# Shaping a minibinder against a bacterial endoribonuclease

The target is an endoribonuclease from Actinomycetota, or possibly one domain of it. Its binding site consists mainly of a helical stretch and neighbouring loops, one of them near the N-terminus.

Target sequence: MSVTLFSPEGTLPNAPYHHVAVSTGTRQVHLAGQVAYMPDGSPIPTELAGQVAQALRNVARGLDGAGATFRDVVRLTFYVTDWHPEKIGQFMAGVQAVAQEIDLPDPMPPASLIGVAALYEPVVLVEIEATAVLEG

Starting minibinder, 90 residues: GFTEEDIRELAKEAIENLDLVAPLENKLENGDYVDLVAFYNESIGKFNILLFIFIRGLFVYDKEAATAEELEDKLLEIHRKYKKEFPEVL

This is the structural model for those sequences.
Amino acid sequence: MSVTLFSPEGTLPNAPYHHVAVSTGTRQVHLAGQVAYMPDGSPIPTELAGQVAQALRNVARGLDGAGATFRDVVRLTFYVTDWHPEKIGQFMAGVQAVAQEIDLPDPMPPASLIGVAALYEPVVLVEIEATAVLEG
Amino acid sequence: GFTEEDIRELAKEAIENLDLVAPLENKLENGDYVDLVAFYNESIGKFNILLFIFIRGLFVYDKEAATAEELEDKLLEIHRKYKKEFPEVL
């Protein structure tokens, strides 16, 4: 296993993500930011929960193309438009809706959520960047 | 805060709207808040219950899975569990 996830003493307890990832592998996987794009060209989900779930599926697809899974991920960054803390329920509902399907660690790998003014298209509510590390 | 009837209505809303994340939320003037959600999770064939509380710098996150038959009771249990400690938001 090239990635170890943990939360040191003194970090925020009971977070839905680990605070630290330590990796020992030599291959880095960098994904372009993923949005809730539907592979078949259908309209993206209109709600934040649905977009988070689909964007995470798209991250999983990108990881798979590199021979990686979410177990290899060392960092997730979520960019969310019009962020208010009360959106956390919708956001995490999207995460939970797909977590078993994509084998997402629970708690997640180290994650940031950053509110932004806008993303590429107005309909896009979330964009997800992921970095993974493989043994070699 | 929320009454037990609010919690029963949340359960009903989640069961009746399988494609919706049903919320029950409260925010105080100082920014402290609760966000309690219930929704059907197709990937596990059950409902999820997620609870987020932020009060005076303390962050609480809890989650459970529930069948449709046990959803109301589990929501009531979560409400009772946290209401004693966080009555200002629950």

All structures here, and all verdicts on whether a change helps or harms binding, come from computation rather than measurement. Each step makes several replacements in the best design so far, called the template. The binder faces the target with four strands and nearby loops.

## The sheet and its edges

What happens when two binder aromatics shrink, through F39→V and Y61→V?

Predicted binding is greatly reduced, and the starting design remains the template. F39 on strand 2 rests against target A93, and Y61 on strand 4 against target P16. The variant cannot be placed reliably, perhaps because valine is too short to cover one or both patches.

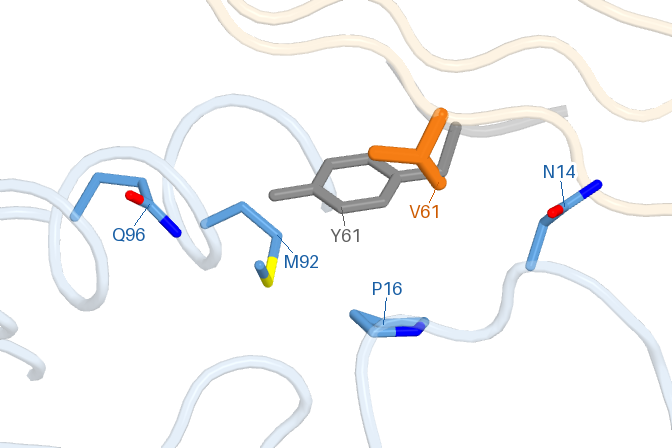
Y61→V beside target N14, P16, M92 and Q96, with the old side chain in gray, the new one in orange and target residues in blue. Throughout, dashed lines are the polar contacts of just the one model drawn; some don't hold up in repeat predictions, and the text doesn't count them.

How does the binder respond to N41→F and K63→E?

It is far less likely to bind, by the model, and neither replacement is kept. In the template, N41 on strand 2 hydrogen-bonds to the backbone of target Q96, while K63 on strand 4 bonds to that glutamine and forms a salt bridge with target D106. No dependable pose emerges. Phenylalanine cannot supply asparagine's hydrogen bond, and glutamate may repel the aspartate.

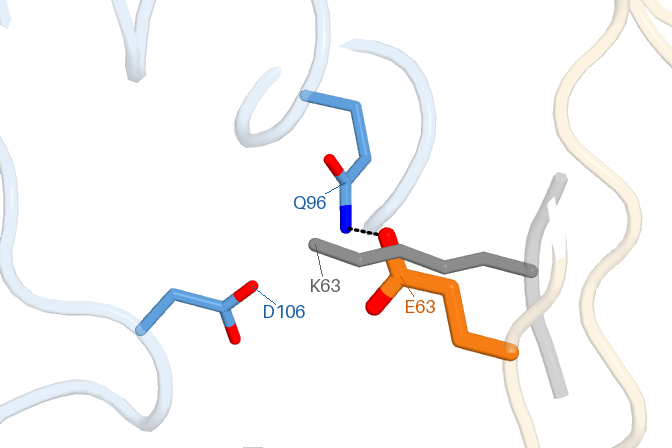
K63→E with target Q96 and D106.

What do E25→K, K27→Y and Y61→S do together?

Predicted binding is essentially unchanged, so the template stays. On strand 1, K25 lies against target E86 and bonds to its backbone, where E25 only grazes it. Y27 gives up lysine's salt bridge but packs against target H84 and E86. S61 loses the ring's contact with target P16. Gains and losses may cancel.

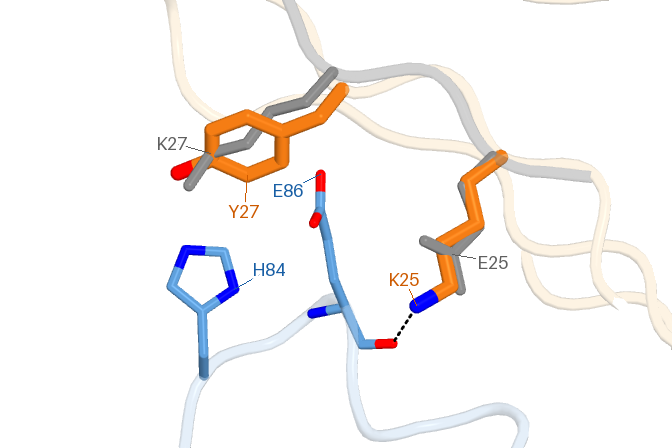
K27→Y and E25→K near target H84 and E86.

What follows from D35→S with Y61→W?

The modelled interface improves, and this variant becomes the template. D35 on strand 2 touches target I88 and bonds to the backbone of target G89, whereas serine only brushes this region. W61 keeps the contact with target P16 and adds packing and a hydrogen bond to the backbone at target N14. The broader ring may help, as may removing a charge beside a hydrophobic residue.

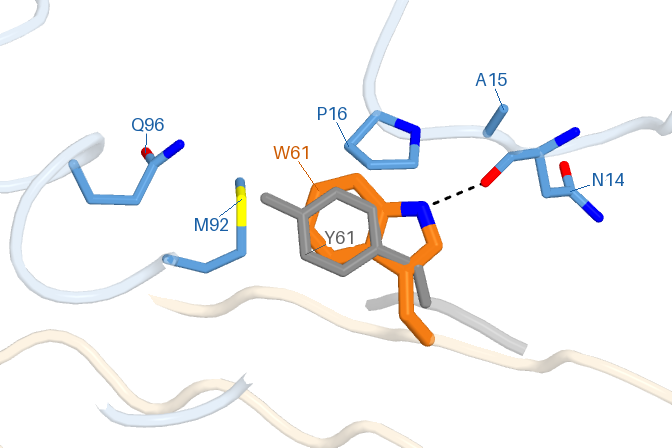
Y61→W among target N14, A15, P16, M92 and Q96.

## Along the target helix

How do E25→H, Y33→I, I44→S and F52→L fare?

They are predicted to diminish binding sharply and are dropped. H25 retains little of the contact with target E86, I33 on strand 2 no longer reaches target I88, and L52 on strand 3 loses target G89. Loop residue S44 gives up a faint touch on target Q100. Glycine leaves the helix backbone exposed, and a flat ring may cover it better than leucine does.

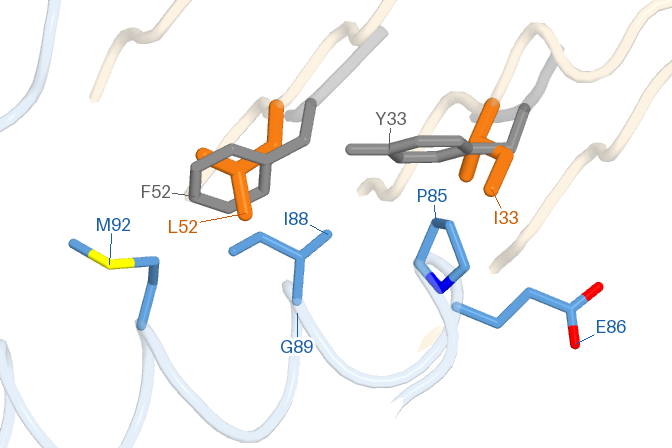
F52→L and Y33→I facing target P85, E86, I88, G89 and M92.

What is the effect of V21→L and E25→D?

Predicted binding is reduced, and the template stands. Loop residue V21 sits against target Q90 and A93, with its backbone bonded to the glutamine; leucine keeps only the packing against the glutamine. D25, a carbon shorter than glutamate, loses target E86. Contacts also shift on other strands, suggesting that the sheet sits differently.

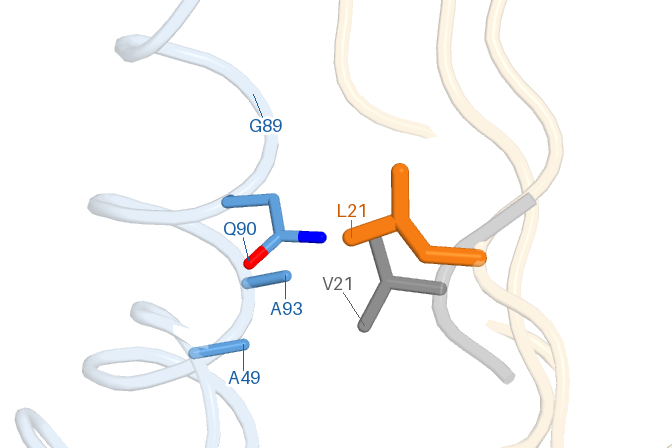
V21→L near target A49, G89, Q90 and A93.

Where do S35→T, F39→W, N41→W and I44→S lead?

The modelled interface deteriorates severely, and the set is discarded. In the template, S35 and I44 only skim the helix, while F39 covers target A93 and N41 bonds to the backbone of target Q96. The variant finds no convincing position. Neighbouring tryptophans on strand 2 may be too bulky for this face.

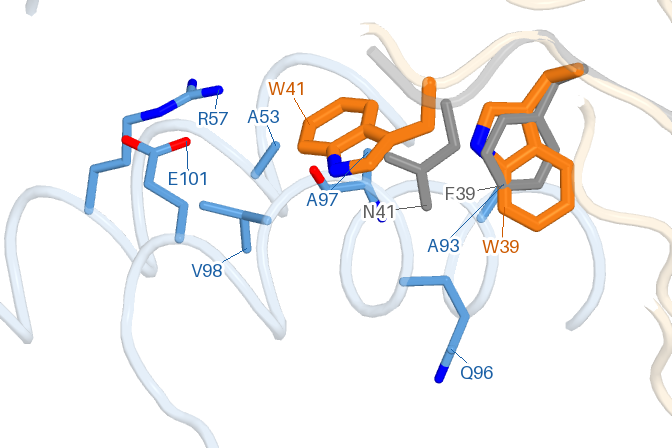
N41→W and F39→W, overlaid on the template's pose, near target A93, Q96, A97 and E101.

What about K27→L with S43→N?

This pair makes the design much less likely to bind, by the model, and is set aside. Leucine removes the salt bridge from K27 to target E86, and asparagine replaces a loop serine bonded to the backbone of target A97. With no trustworthy pose for the variant, the contacts do not explain so large a loss.

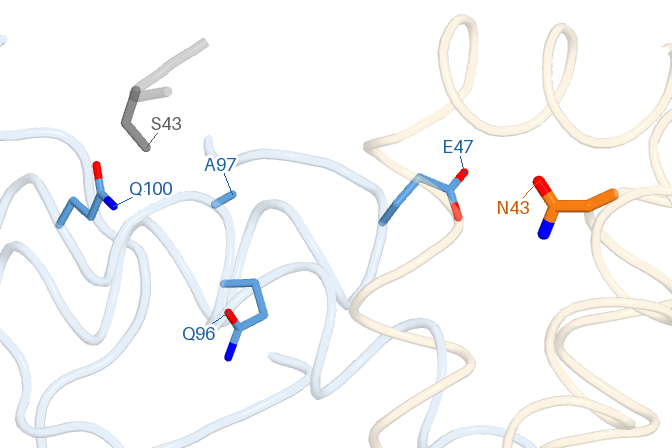
S43→N, overlaid on the template's pose, near target E47, Q96, A97 and Q100.

How does the design do with V21→L, S35→Q and F39→Y?

The combination is predicted to diminish binding and is not retained. Q35 gains hydrogen bonds to the backbone of target E86 and G89, and Y39 covers target A93 as phenylalanine does. However, L21 again loses target A93, and binder Y33, V37 and L50 each lose some packing along the helix. The new bonds apparently do not make up for this.

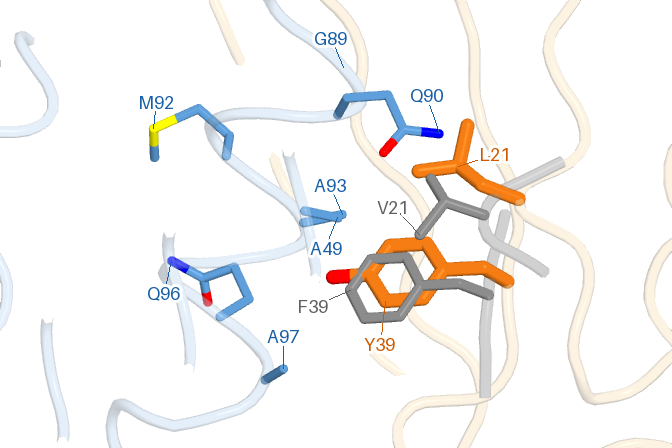
V21→L and F39→Y around target G89, Q90, A93 and Q96.

What comes of K27→N, F39→E, N41→H and F52→W?

Predicted binding is reduced drastically, leaving the template in place. The original residues span the helix, from the K27 salt bridge with target E86 to the N41 bond with target Q96, and their replacements yield no reliable pose. E39 would bring charge to nonpolar target A93, and W52 may crowd the patch formed by target I88, G89 and M92.

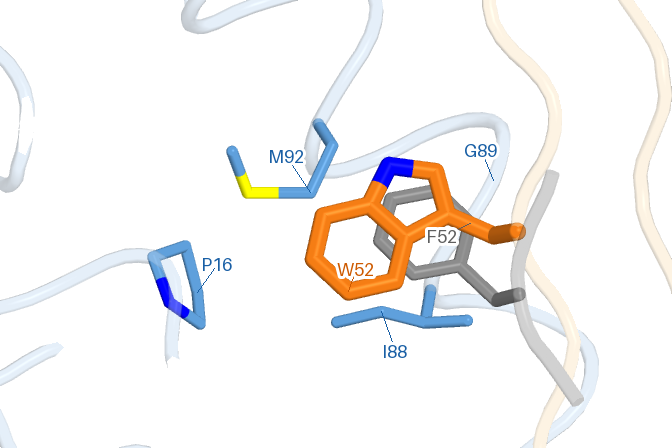
F52→W with target P16, I88, G89 and M92.

What do the polar replacements V21→Q and N41→S bring?

The modelled interface deteriorates greatly, and both are abandoned. The variant's placement is uncertain, so only the old contacts offer clues. Glutamine may suit target A93 less well than compact, nonpolar valine, and serine may be too short to bond to the backbone of target Q96.

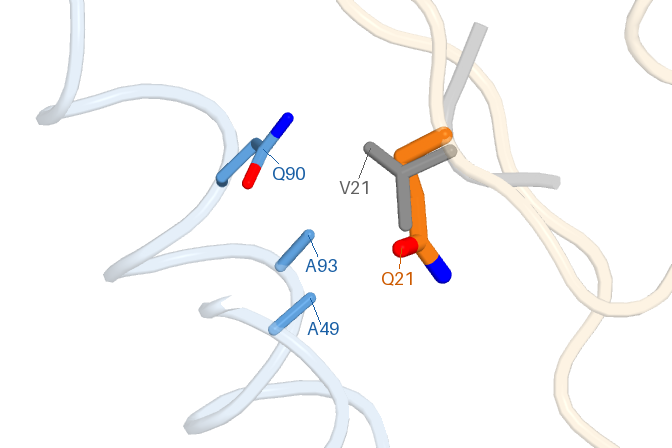
V21→Q beside target A49, Q90 and A93.

## The ends of the helix and the adjoining loops

What results from S43→N, N48→Q, W61→Y and A65→E?

Predicted binding is improved, and all four enter the template. N43 preserves serine's bond to the backbone of target A97 and adds one to target E101. Q48 on strand 3 still just grazes target Q96, and position 65 on strand 4 has no lasting contact before or after. Restored Y61 holds target P16 but lacks tryptophan's contacts with target N14. The reach of N43 is a plausible contributor, though its earlier showing alongside K27→L suggests that context matters.

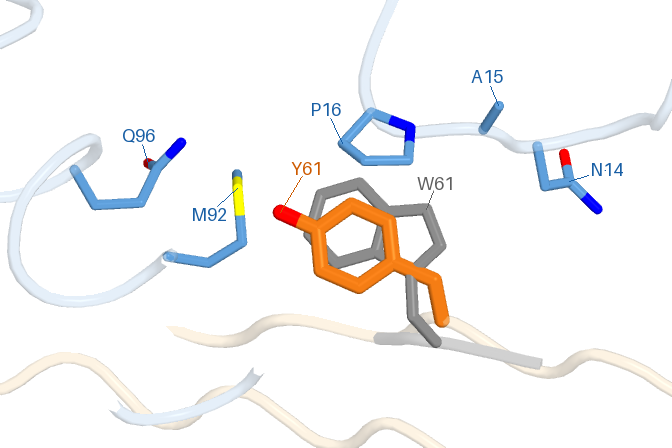
W61→Y among target N14, A15, P16, M92 and Q96.

How do L20→E, K27→L and F54→G affect the design?

They are predicted to boost binding and are carried forward. L27 gives up the salt bridge but lies against both target P85 and E86, a reasonable match of aliphatic chain to proline ring. Loop residue E20 loses a marginal contact with target E47, and position 54 on strand 3 has no steady contact either way. The template now holds both L27 and N43, the pair rejected earlier, so their value seems to depend on the other replacements in a way the contacts leave unexplained.

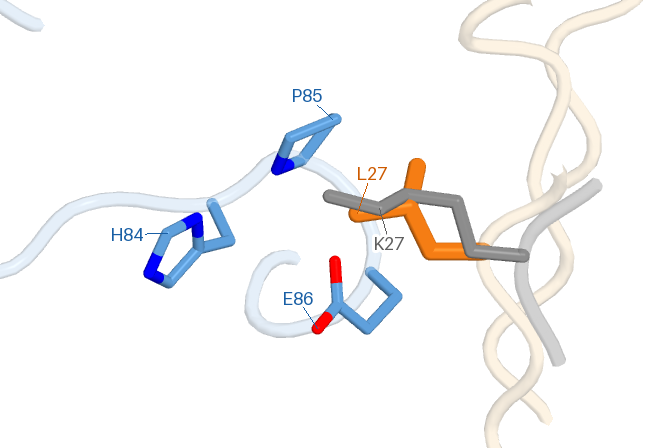
K27→L beside target H84, P85 and E86.

What changes with E25→K, I44→T and F59→V?

By the model, the variant is far less likely to bind, and it is not adopted. K25 still touches target E86 but loses glutamate's hydrogen bond to target Q90. T44, like isoleucine, only brushes target Q100. On strand 4, V59 loses the ring's hold on target L12 and P16, and a bond from the Y61 backbone to target N14 also disappears, suggesting a looser grip on that loop.

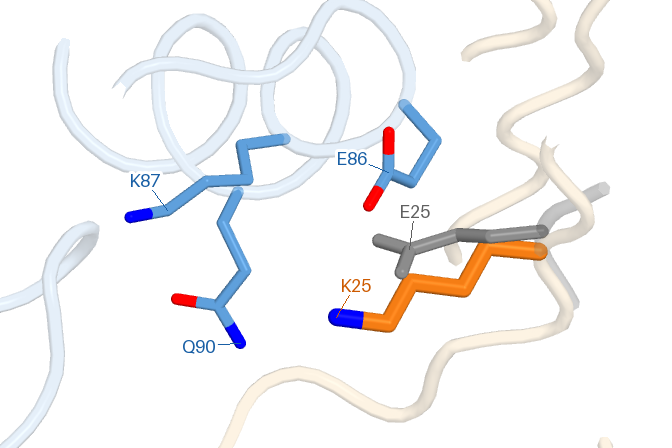
E25→K near target E86, K87 and Q90.

How do G31→W, S35→N and N43→L turn out?

Predicted binding is steeply reduced, so the template is retained. There, G31 on strand 2 lightly touches target P85, S35 now bonds to the backbone of target E86 and G89, and N43 bonds to target A97 and E101. The variant has no well-defined pose. Leucine cannot make those side-chain bonds, and the larger residues at 31 and 35 may hinder close approach.

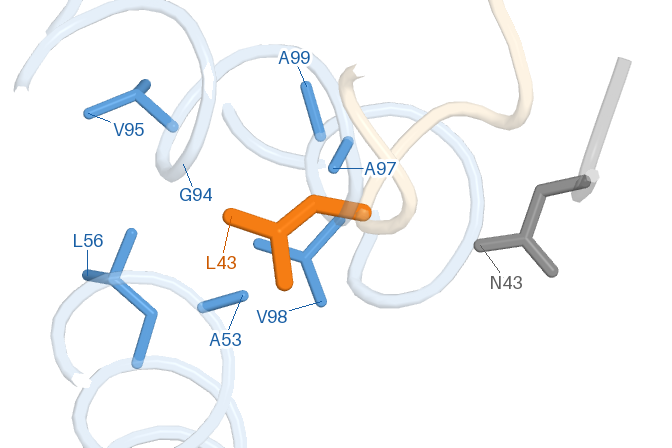
N43→L, overlaid on the template's pose, near target A53, L56, A97 and V98.

What happens with E25→K, L27→M and K63→Q?

The modelled interface deteriorates sharply, and none is kept. K25 again lacks the bond to target Q90, and M27 keeps target E86 but loses target P85. Neutral Q63 merely grazes target Q96 and D106, without lysine's salt bridge. Losses at both ends of the site probably add up.

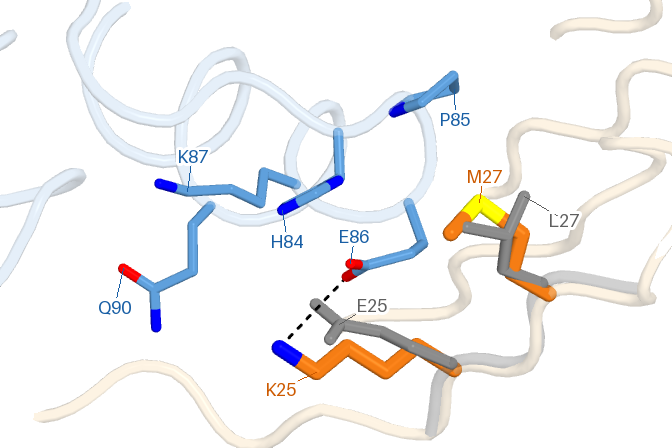
L27→M and E25→K around target H84, P85, E86, K87 and Q90.

## The middle strands and their surroundings

Where do N43→H and L50→V leave the binder?

It is less likely to bind, by the model, and the template holds. H43 rests against target Q100 and E101 but makes none of asparagine's hydrogen bonds. L50 on strand 3 fits against target M92, A93 and Q96, a patch that the shorter valine scarcely reaches. Either loss could be responsible.

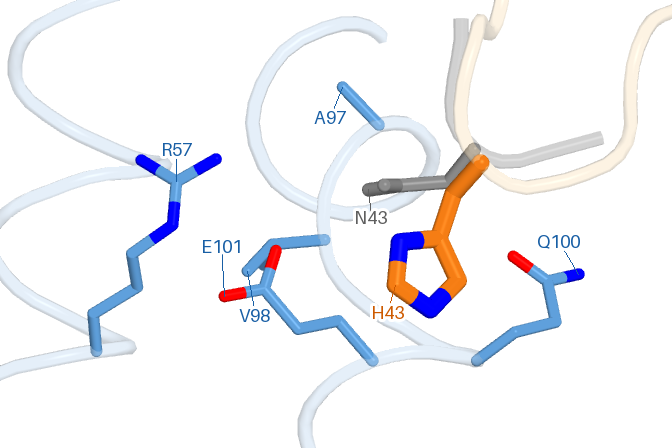
N43→H with target R57, A97, V98, Q100 and E101.

What is the result of L27→H, V37→W, Q48→V and F52→S?

Together they are predicted to diminish binding severely and are rejected. The template's L27 covers target P85 and E86, while Q48 hardly meets the target. V37 on strand 2 and F52 both lie over target G89. No credible pose is found, possibly because tryptophan overfills this space while serine leaves target I88 and M92 uncovered.

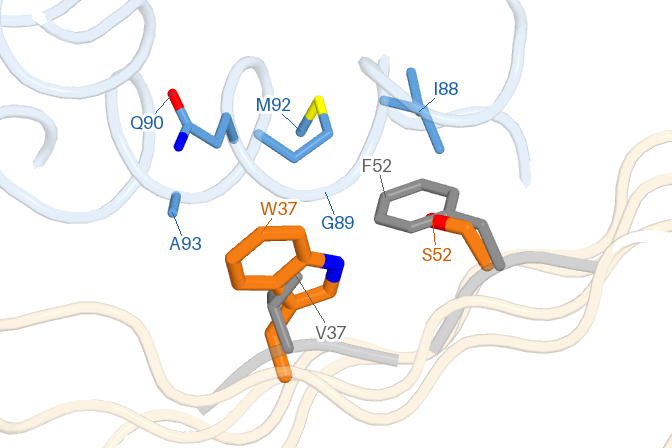
V37→W and F52→S facing target I88, G89, Q90, M92 and A93.

How does the binder take N26→E, G31→Y and Y33→M?

Predicted binding is much reduced, and the template stays as it is. E26 on strand 1 and Y31 lose faint contacts with target E86 and P85, respectively. M33 keeps target P85 but not target E86. Binder E25 and S35 also lose hydrogen bonds, to target Q90 and E86 in turn. Removing the ring at 33, or adding negative charge near a glutamate, may unsettle this corner.

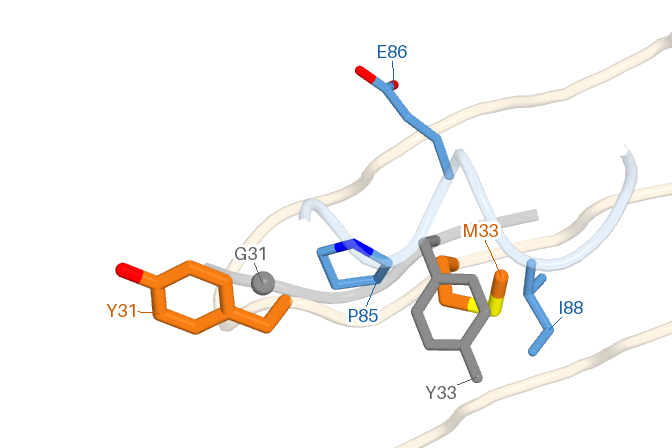
Y33→M and G31→Y near target P85, E86 and I88.

## The interface as a whole

The best design is the template produced by the L20→E, K27→L and F54→G step. It also carries D35→S, S43→N, N48→Q and A65→E, with position 61 back at tyrosine. Its interface is modelled with confidence, and predicted binding is greatly improved over the start.

Final sequence: GFTEEDIRELAKEAIENLDEVAPLENLLENGDYVSLVAFYNENIGKFQILLFIGIRGLFVYDKEEATAEELEDKLLEIHRKYKKEFPEVL

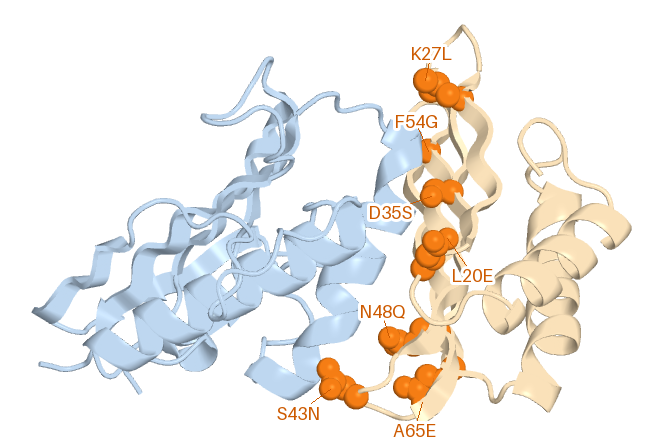
The final complex, with the target in pale blue, the binder in pale orange and side chains that differ from the start as orange spheres.

What does this target want from a binder?

The predictions favor a closely fitted nonpolar centre: binder V21, V37, F39, L50 and F52 over target I88, G89, M92 and A93. On the flanks, they favor L27 and Y33 against target P85 and E86, and aromatic rings at 59 and 61 against the loop around target P16.

Around that centre, they favor specific polar partners: E25 for target Q90, a small S35 and the amide of N41 for the helix backbone, N43 for target A97 and E101, and positively charged K63 for target D106.

They disfavor shrinking the side chains at binder positions 39, 50, 52 and 59, enlarging V21, placing tryptophan over the middle of the helix, and replacing N41 or K63. Because every step combines replacements, these preferences are inferences, and a replacement rejected in one template can still belong in another.